Side-chain replacements in a minibinder against a DinB-like protein

The target is a DinB-like domain-containing protein from Priestia koreensis.

Target sequence: MYQRPKESEYSPFYHTYVKHVPEGDIVPLLKDQLQHTIKLVKNLTDEQAHFRYREDKWSIKEVIGHMIDTERIMSYRLLCIARGDQASLPGFDEQSYAKHANFNEQEIGVLIQQFEQLRQSTIYLLKSLADHVWKMEGTVSDHPITVQALAAIISGHELHHRHILIERYGLNG

Starting minibinder sequence: SPADEQNPNVIRVRELFAAGDEKGAADVLSELIADGELSDAQIAAIFKDLSDPRIERFLRLSGIYSPRMRKILRAR

Here is the predicted structure of the unmutated complex.
Amino acid sequence: MYQRPKESEYSPFYHTYVKHVPEGDIVPLLKDQLQHTIKLVKNLTDEQAHFRYREDKWSIKEVIGHMIDTERIMSYRLLCIARGDQASLPGFDEQSYAKHANFNEQEIGVLIQQFEQLRQSTIYLLKSLADHVWKMEGTVSDHPITVQALAAIISGHELHHRHILIERYGLNG
Amino acid sequence: SPADEQNPNVIRVRELFAAGDEKGAADVLSELIADGELSDAQIAAIFKDLSDPRIERFLRLSGIYSPRMRKILRAR
């Protein structure tokens, strides 16, 4: 079963995300988290959803899209390691992904639907894992990482960006 | 560029390196990257006076050695 990863189970960079993750089971946490994140954005007009707090920052749509992209990538890594794949898994260039994704051309409601569907897929993958799988270790960007660390990173990355949406974009949390 | 070298975040991280505080530099840099506060040019300015082997070791140990960072190093 899932246990909160120790810091040795992920590269030091990921502590910037994992430090936000509360104690407790990861599946209920992921279910509850998405509802709070969606609440911040579900009633935005299209104009409001294009807001950037500085010219060189992502719009709200791009922040949401980035959370979606990151969960897809982390879920892929989680799947590979959970299946015993020993391949060294690459990083990704989030700026390039946001540039090519055209998130600003998508309606906020469509982005929300993508996020909901993705989260359901993630939850079912996690619920399918045998107890011993949660501690299985793989390699991402030349660092060891466990299945449970990747689950925690999905949670913490969303919490990090939700905090940014509240503090810097001025959304009501 | 000279403007990038004067950026307060760039100065902050460079001062930690100069003080020999690589753990502090990694912590601050990780937060700045996660917050989206640094451009590629600003990251390059942080590393301006460091050798490529030292930068690569630092990035690998701190877990920041990403496709973005490899692109910045190749451009040096």

All structures and binding outcomes described here are computer predictions, not measurements.

The first mutant, A34→F + D35→E in binder helix 3, is predicted to weaken binding greatly. In the starting design, binder A34 rests against target F13 and Y17 and makes a backbone hydrogen bond to H160, while binder D35 holds target R168 through a salt bridge and a backbone hydrogen bond. The mutant cannot be placed reliably on the target. A phenyl ring may be too large for the space the alanine methyl occupies, but the longer acid could also be responsible. The starting sequence remains the working design.

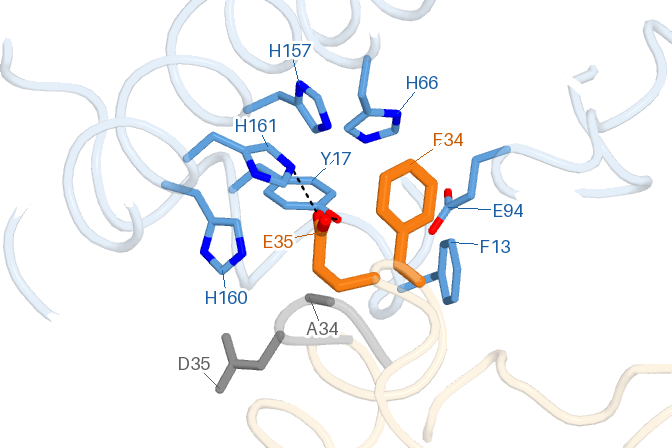
Binder A34→F + D35→E, with old side chains in gray, new ones in orange, and target residues, including F13, Y17 and H160, in blue. Only one of the repeated predictions is pictured each time, with dashes for its possible hydrogen bonds; only those that persist from model to model count as bonds in the text.

G36→H, in the loop after binder helix 3, is predicted to strengthen binding. Glycine offers only a backbone hydrogen bond to target K57, whereas histidine lies against target W58, H66 and E94 and hydrogen-bonds to H66. Its polar ring plausibly suits this partly aromatic, partly polar patch. Elsewhere, binder E37 gains a hydrogen bond to target Y53 and binder G63 a backbone bond to target S11, while binder D35 loses its backbone bond to target R168. H36 enters the working design.

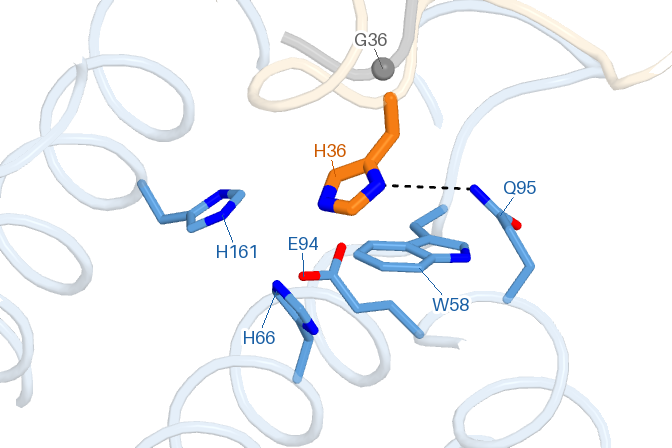
Binder G36→H with target W58, H66, E94, Q95 and H161.

L61→K, in binder helix 5, leaves predicted binding about the same. Leucine and lysine both merely graze target P12, which may be why adding a charge matters little. Binder H36 gains a backbone hydrogen bond to target K57, and binder G63 loses its bond to target S11. The replacement is not kept.

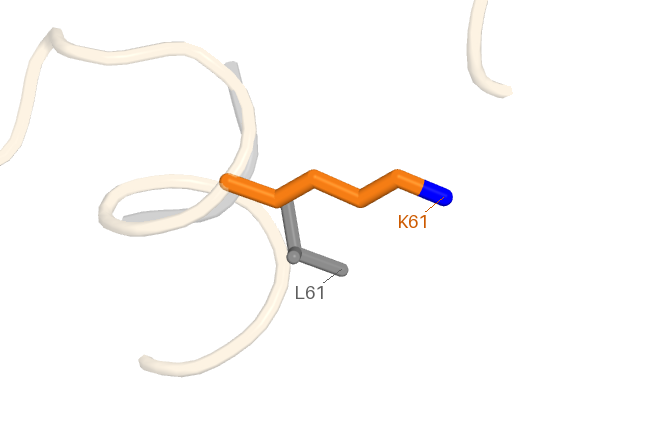
Binder L61→K, with no target residue close enough to be drawn.

With I64→T, in the loop after binder helix 5, binding is predicted to weaken. Isoleucine only brushes target F13 and threonine sits more fully against it, so the contacts do not explain the loss. A hydrophobic side chain may be preferable beside this aromatic ring, or may better support the loop. I64 stays.

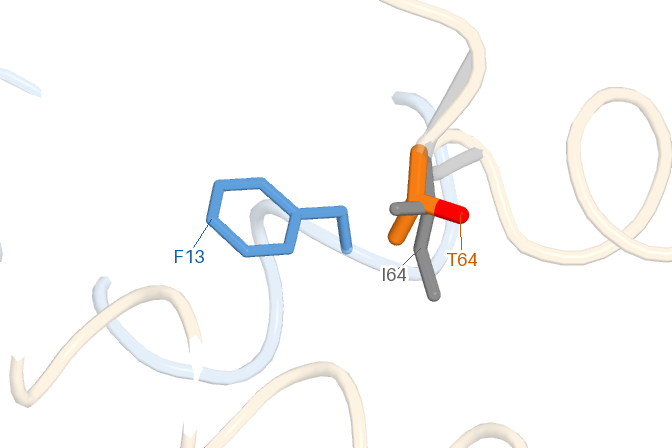
Binder I64→T with target F13.

S62→Y, in binder helix 5, is predicted to strengthen binding. The main-chain hydrogen bond with target F13 persists, and tyrosine adds packing against target P12. Aromatic rings often pair favorably with proline, a likely source of the gain. Binder R60 also picks up a backbone hydrogen bond to target H143, although binder A34 and G63 lose their contacts with target F13 and S11, respectively. Y62 joins H36 in the working design.

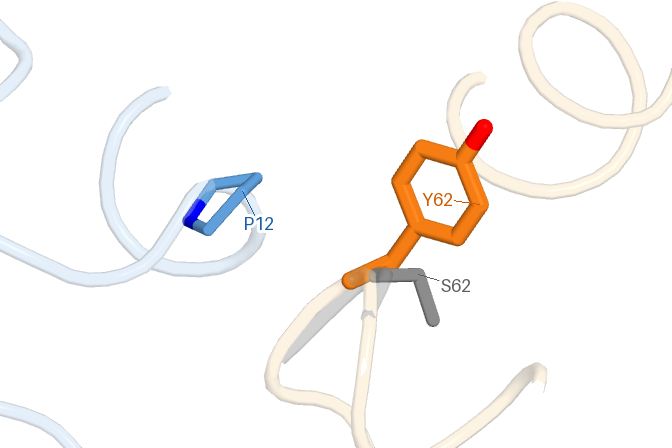
Binder S62→Y with target P12.

I11→V, in binder helix 2, makes no appreciable difference to predicted binding. Neither residue has lasting contact with the target, and the fold presumably tolerates the slightly smaller branched side chain. The working design keeps I11.

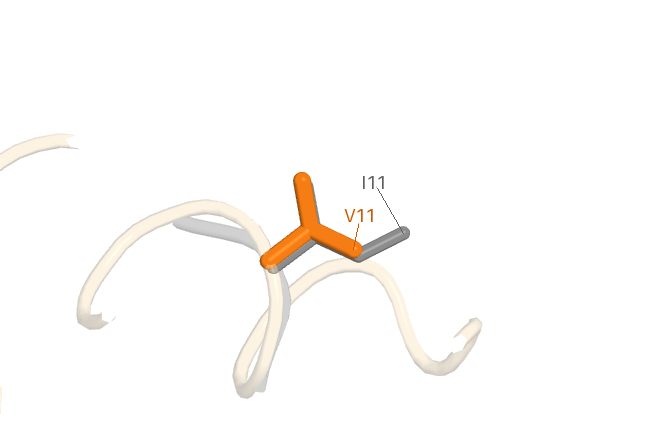
Binder I11→V, with no target residue close enough to be drawn.

For E31→Q + L61→K, in binder helices 3 and 5, predicted binding is essentially unchanged. Glutamine turns the salt bridge with target K19 into a hydrogen bond, and binder position 61 stays at the fringe of target P12 and H143. Binder H36 loses its packing against target E94, and binder E37 its hydrogen bond to target Y53, at no evident net cost. Neither replacement is retained.

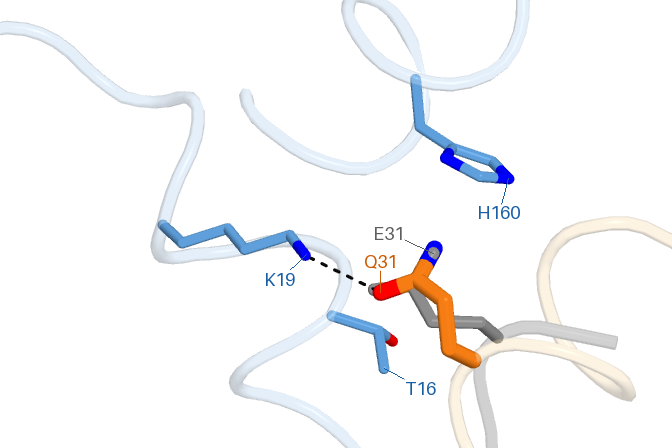
Binder E31→Q with target T16, K19 and H160.

Y62→A, in binder helix 5, is predicted to weaken binding sharply. Alanine preserves the main-chain hydrogen bond with target F13 but gives up the packing against target P12, and renewed contact between binder A34 and target F13 does not compensate. This supports the inference that the tyrosine ring itself matters, and Y62 is kept.

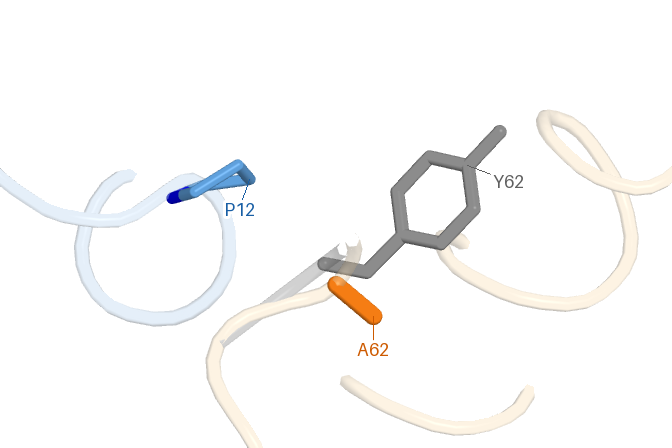
Binder Y62→A with target P12.

E31→Q alone, in binder helix 3, has little effect on predicted binding. A hydrogen bond again takes the place of the salt bridge to target K19, and binder D35 loses its packing against target R168. A neutral amide apparently serves this lysine about as well as an acid does. The working design is unchanged.

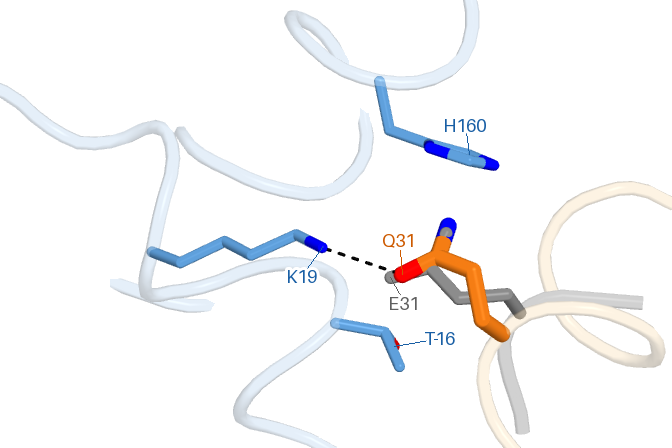
Binder E31→Q with target T16, K19 and H160.

S30→I + Y62→S, in binder helices 3 and 5, is predicted to weaken binding greatly. Isoleucine keeps serine's contact with target F13 and extends to T16. At binder position 62, however, serine only skims target S11, P12 and F13, without the proline packing or the main-chain hydrogen bond, and binder R60 loses its backbone bond to target H143. Removal of the tyrosine is the likelier cause, given the alanine result, but isoleucine may contribute. Both replacements are discarded.

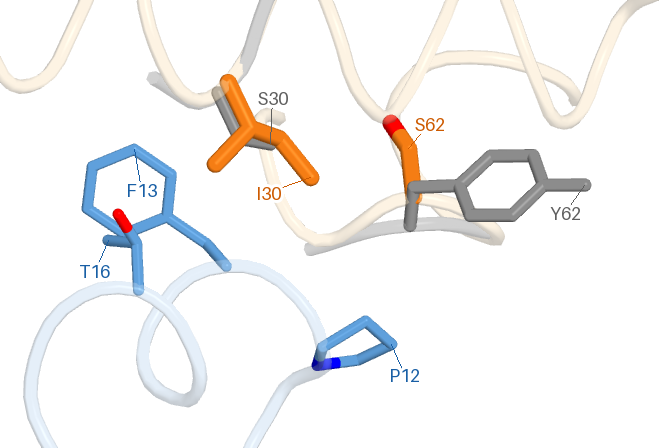
Binder S30→I + Y62→S with target P12, F13 and T16.

With E31→Q + S66→N, in binder helix 3 and the loop before helix 6, binding is predicted to strengthen. Glutamine again trades the salt bridge to target K19 for a hydrogen bond, and asparagine just reaches target F92, where serine had no stable contact. Binder R68 now leans on target D93, binder D35 exchanges packing for a backbone hydrogen bond with target R168, and binder E37 loses its bond to target Y53. Because E31→Q alone is neutral, N66 is implicated, by itself or together with Q31. Its own contact is so light that it may act by repositioning the adjoining helix. Both replacements join H36 and Y62 in the working design.

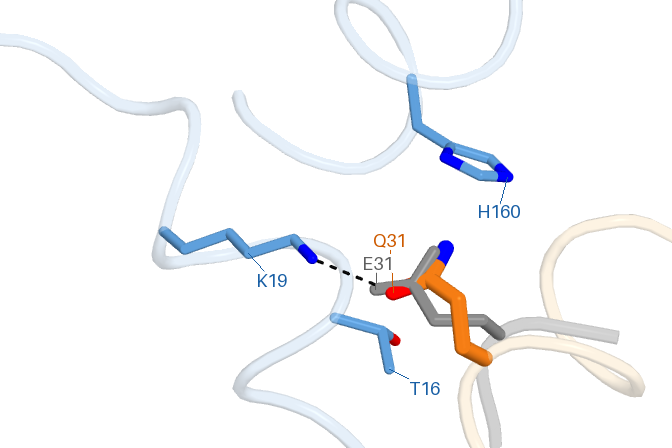
Binder E31→Q with target T16, K19 and H160.

E37→T + R68→E, in the loop after binder helix 3 and in helix 6, is predicted to weaken binding severely. Beforehand, binder E37 forms salt bridges with target R54, K57 and R168, and binder R68 lies against target D93 and Q95. No dependable bound arrangement emerges for the mutant. Removing an acid from a basic cluster and placing another near an aspartate could each be costly, and their effects cannot be separated. Neither is carried forward.

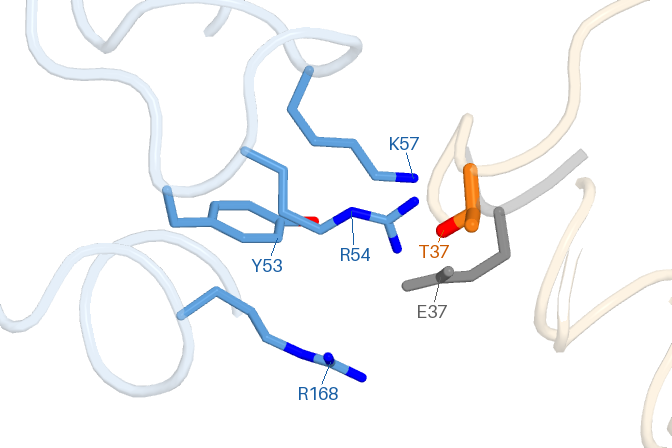
Binder E37→T with target Y53, R54, K57 and R168.

I11→V + L61→K, in binder helices 2 and 5, leaves predicted binding roughly level. Position 11 still has no steady partner on the target, and position 61 remains marginal to target P12 and H143. Binder E37 loses its salt bridge to target R54, suggesting that this particular pairing is dispensable. The mutant is set aside.

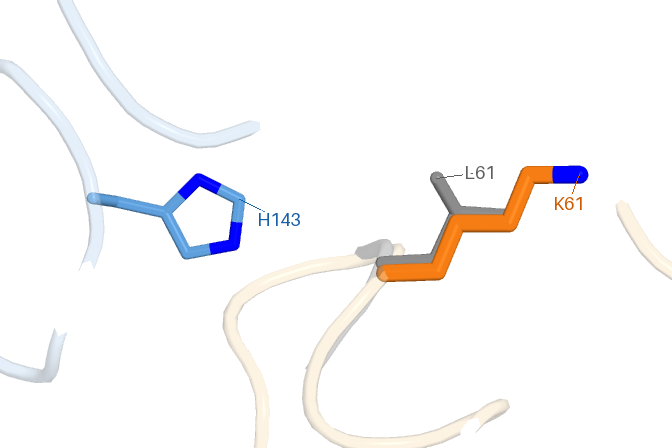
Binder L61→K with target H143.

P67→I, at the start of binder helix 6, brings a large predicted weakening of binding. Both residues sit against target G91 and F92, but contacts disappear elsewhere: binder H36 loses a hydrogen bond to target E94, and binder I64 and R68 lose their packing against target F13 and D93, respectively. Proline's restricted backbone may set a local geometry that isoleucine cannot maintain. P67 is retained.

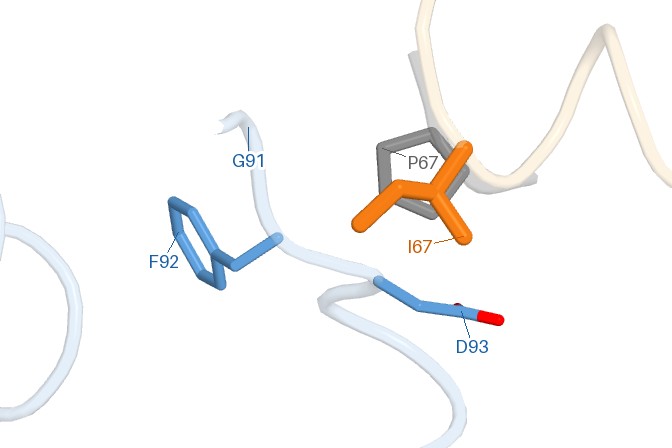
Binder P67→I with target G91, F92 and D93.

S30→G, in binder helix 3, is predicted to weaken binding. Serine fits against target F13, whereas glycine makes only glancing contact with F13 and T16. The lost packing is a plausible cause, as is glycine's tendency to destabilize helices. S30 stays.

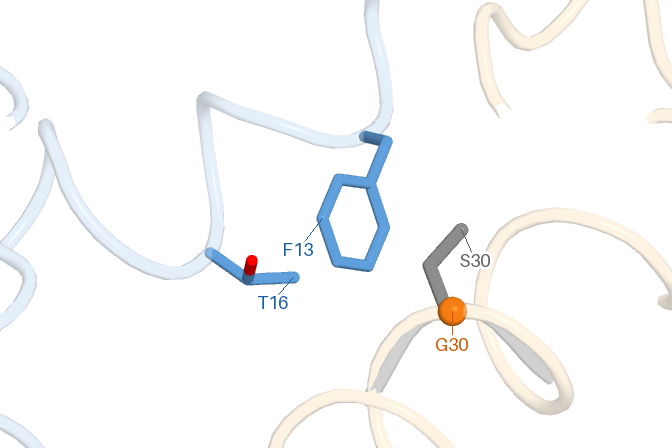
Binder S30→G with target F13 and T16.

After F47→L + L61→K, in binder helices 4 and 5, predicted binding is much as before. Neither residue at position 47 engages the target consistently, and lysine, like leucine, only brushes target P12 and H143. The salt bridge from binder E37 to target R54 and the packing of binder I64 against target F13 lapse without a clear penalty. Neither replacement is adopted.

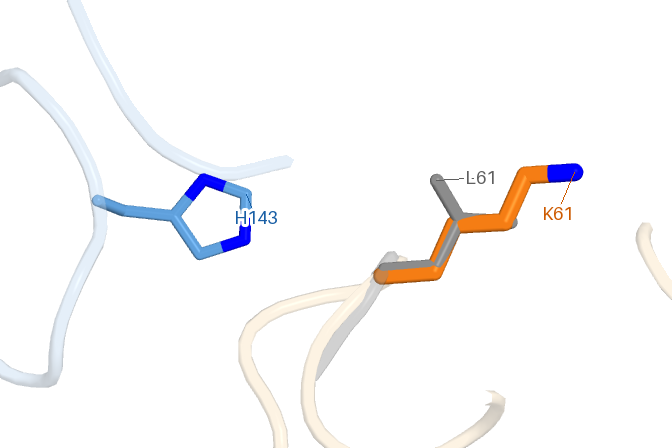
Binder L61→K with target H143.

L61→K alone, in helix 5 of the current working design, is again neutral for predicted binding. The faint contact with target P12 and H143 is the same with either side chain, consistent with a peripheral position. Leucine remains.

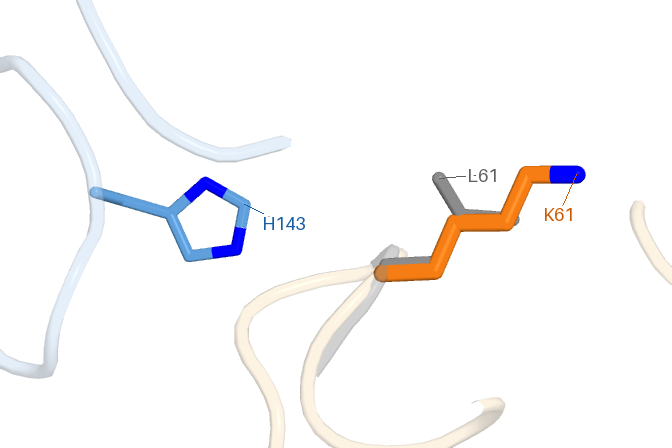
Binder L61→K with target H143.

The best design overall carries E31→Q + G36→H + S62→Y + S66→N. It is predicted to bind far more strongly than the starting design, and its interface is modelled with confidence.

Final sequence: SPADEQNPNVIRVRELFAAGDEKGAADVLSQLIADHELSDAQIAAIFKDLSDPRIERFLRLYGIYNPRMRKILRAR

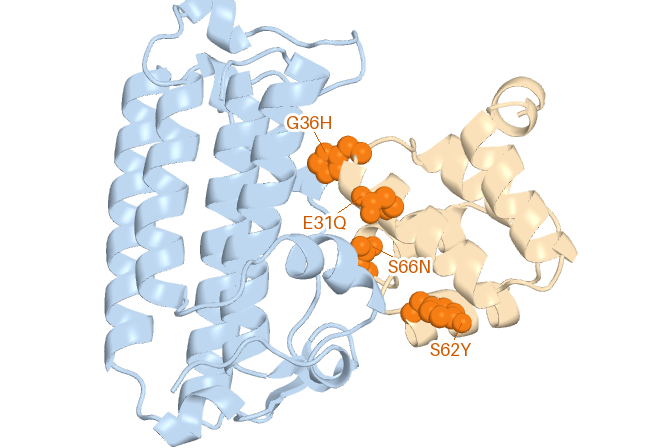
The final complex, with the target in pale blue, the binder in pale orange, and the side chains that differ from the start as orange spheres.

Against this target, the predictions favor a polar ring at binder position 36, where histidine meets target W58 and E94, and an aromatic ring at 62, where tyrosine covers target P12. Binder S30, I33 and I64 surround target F13, and the small A34 lies against target T16 and Y17. Acids at binder positions 35 and 37 complement the target's basic R54, K57 and R168, while binder R60 and K71 pair with target D142 and D93. Proline is favored at binder position 67, beside target G91 and F92, and asparagine probably helps at 66. Binder position 31 accepts an acid or an amide opposite target K19, and the replacements tried at 11, 47 and 61 offer no evident benefit.

The predictions disfavor glycine at binder position 30, small residues at 62, threonine at 64 and isoleucine at 67. They also argue against A34→F + D35→E and E37→T + R68→E, although that evidence applies only to the pairs.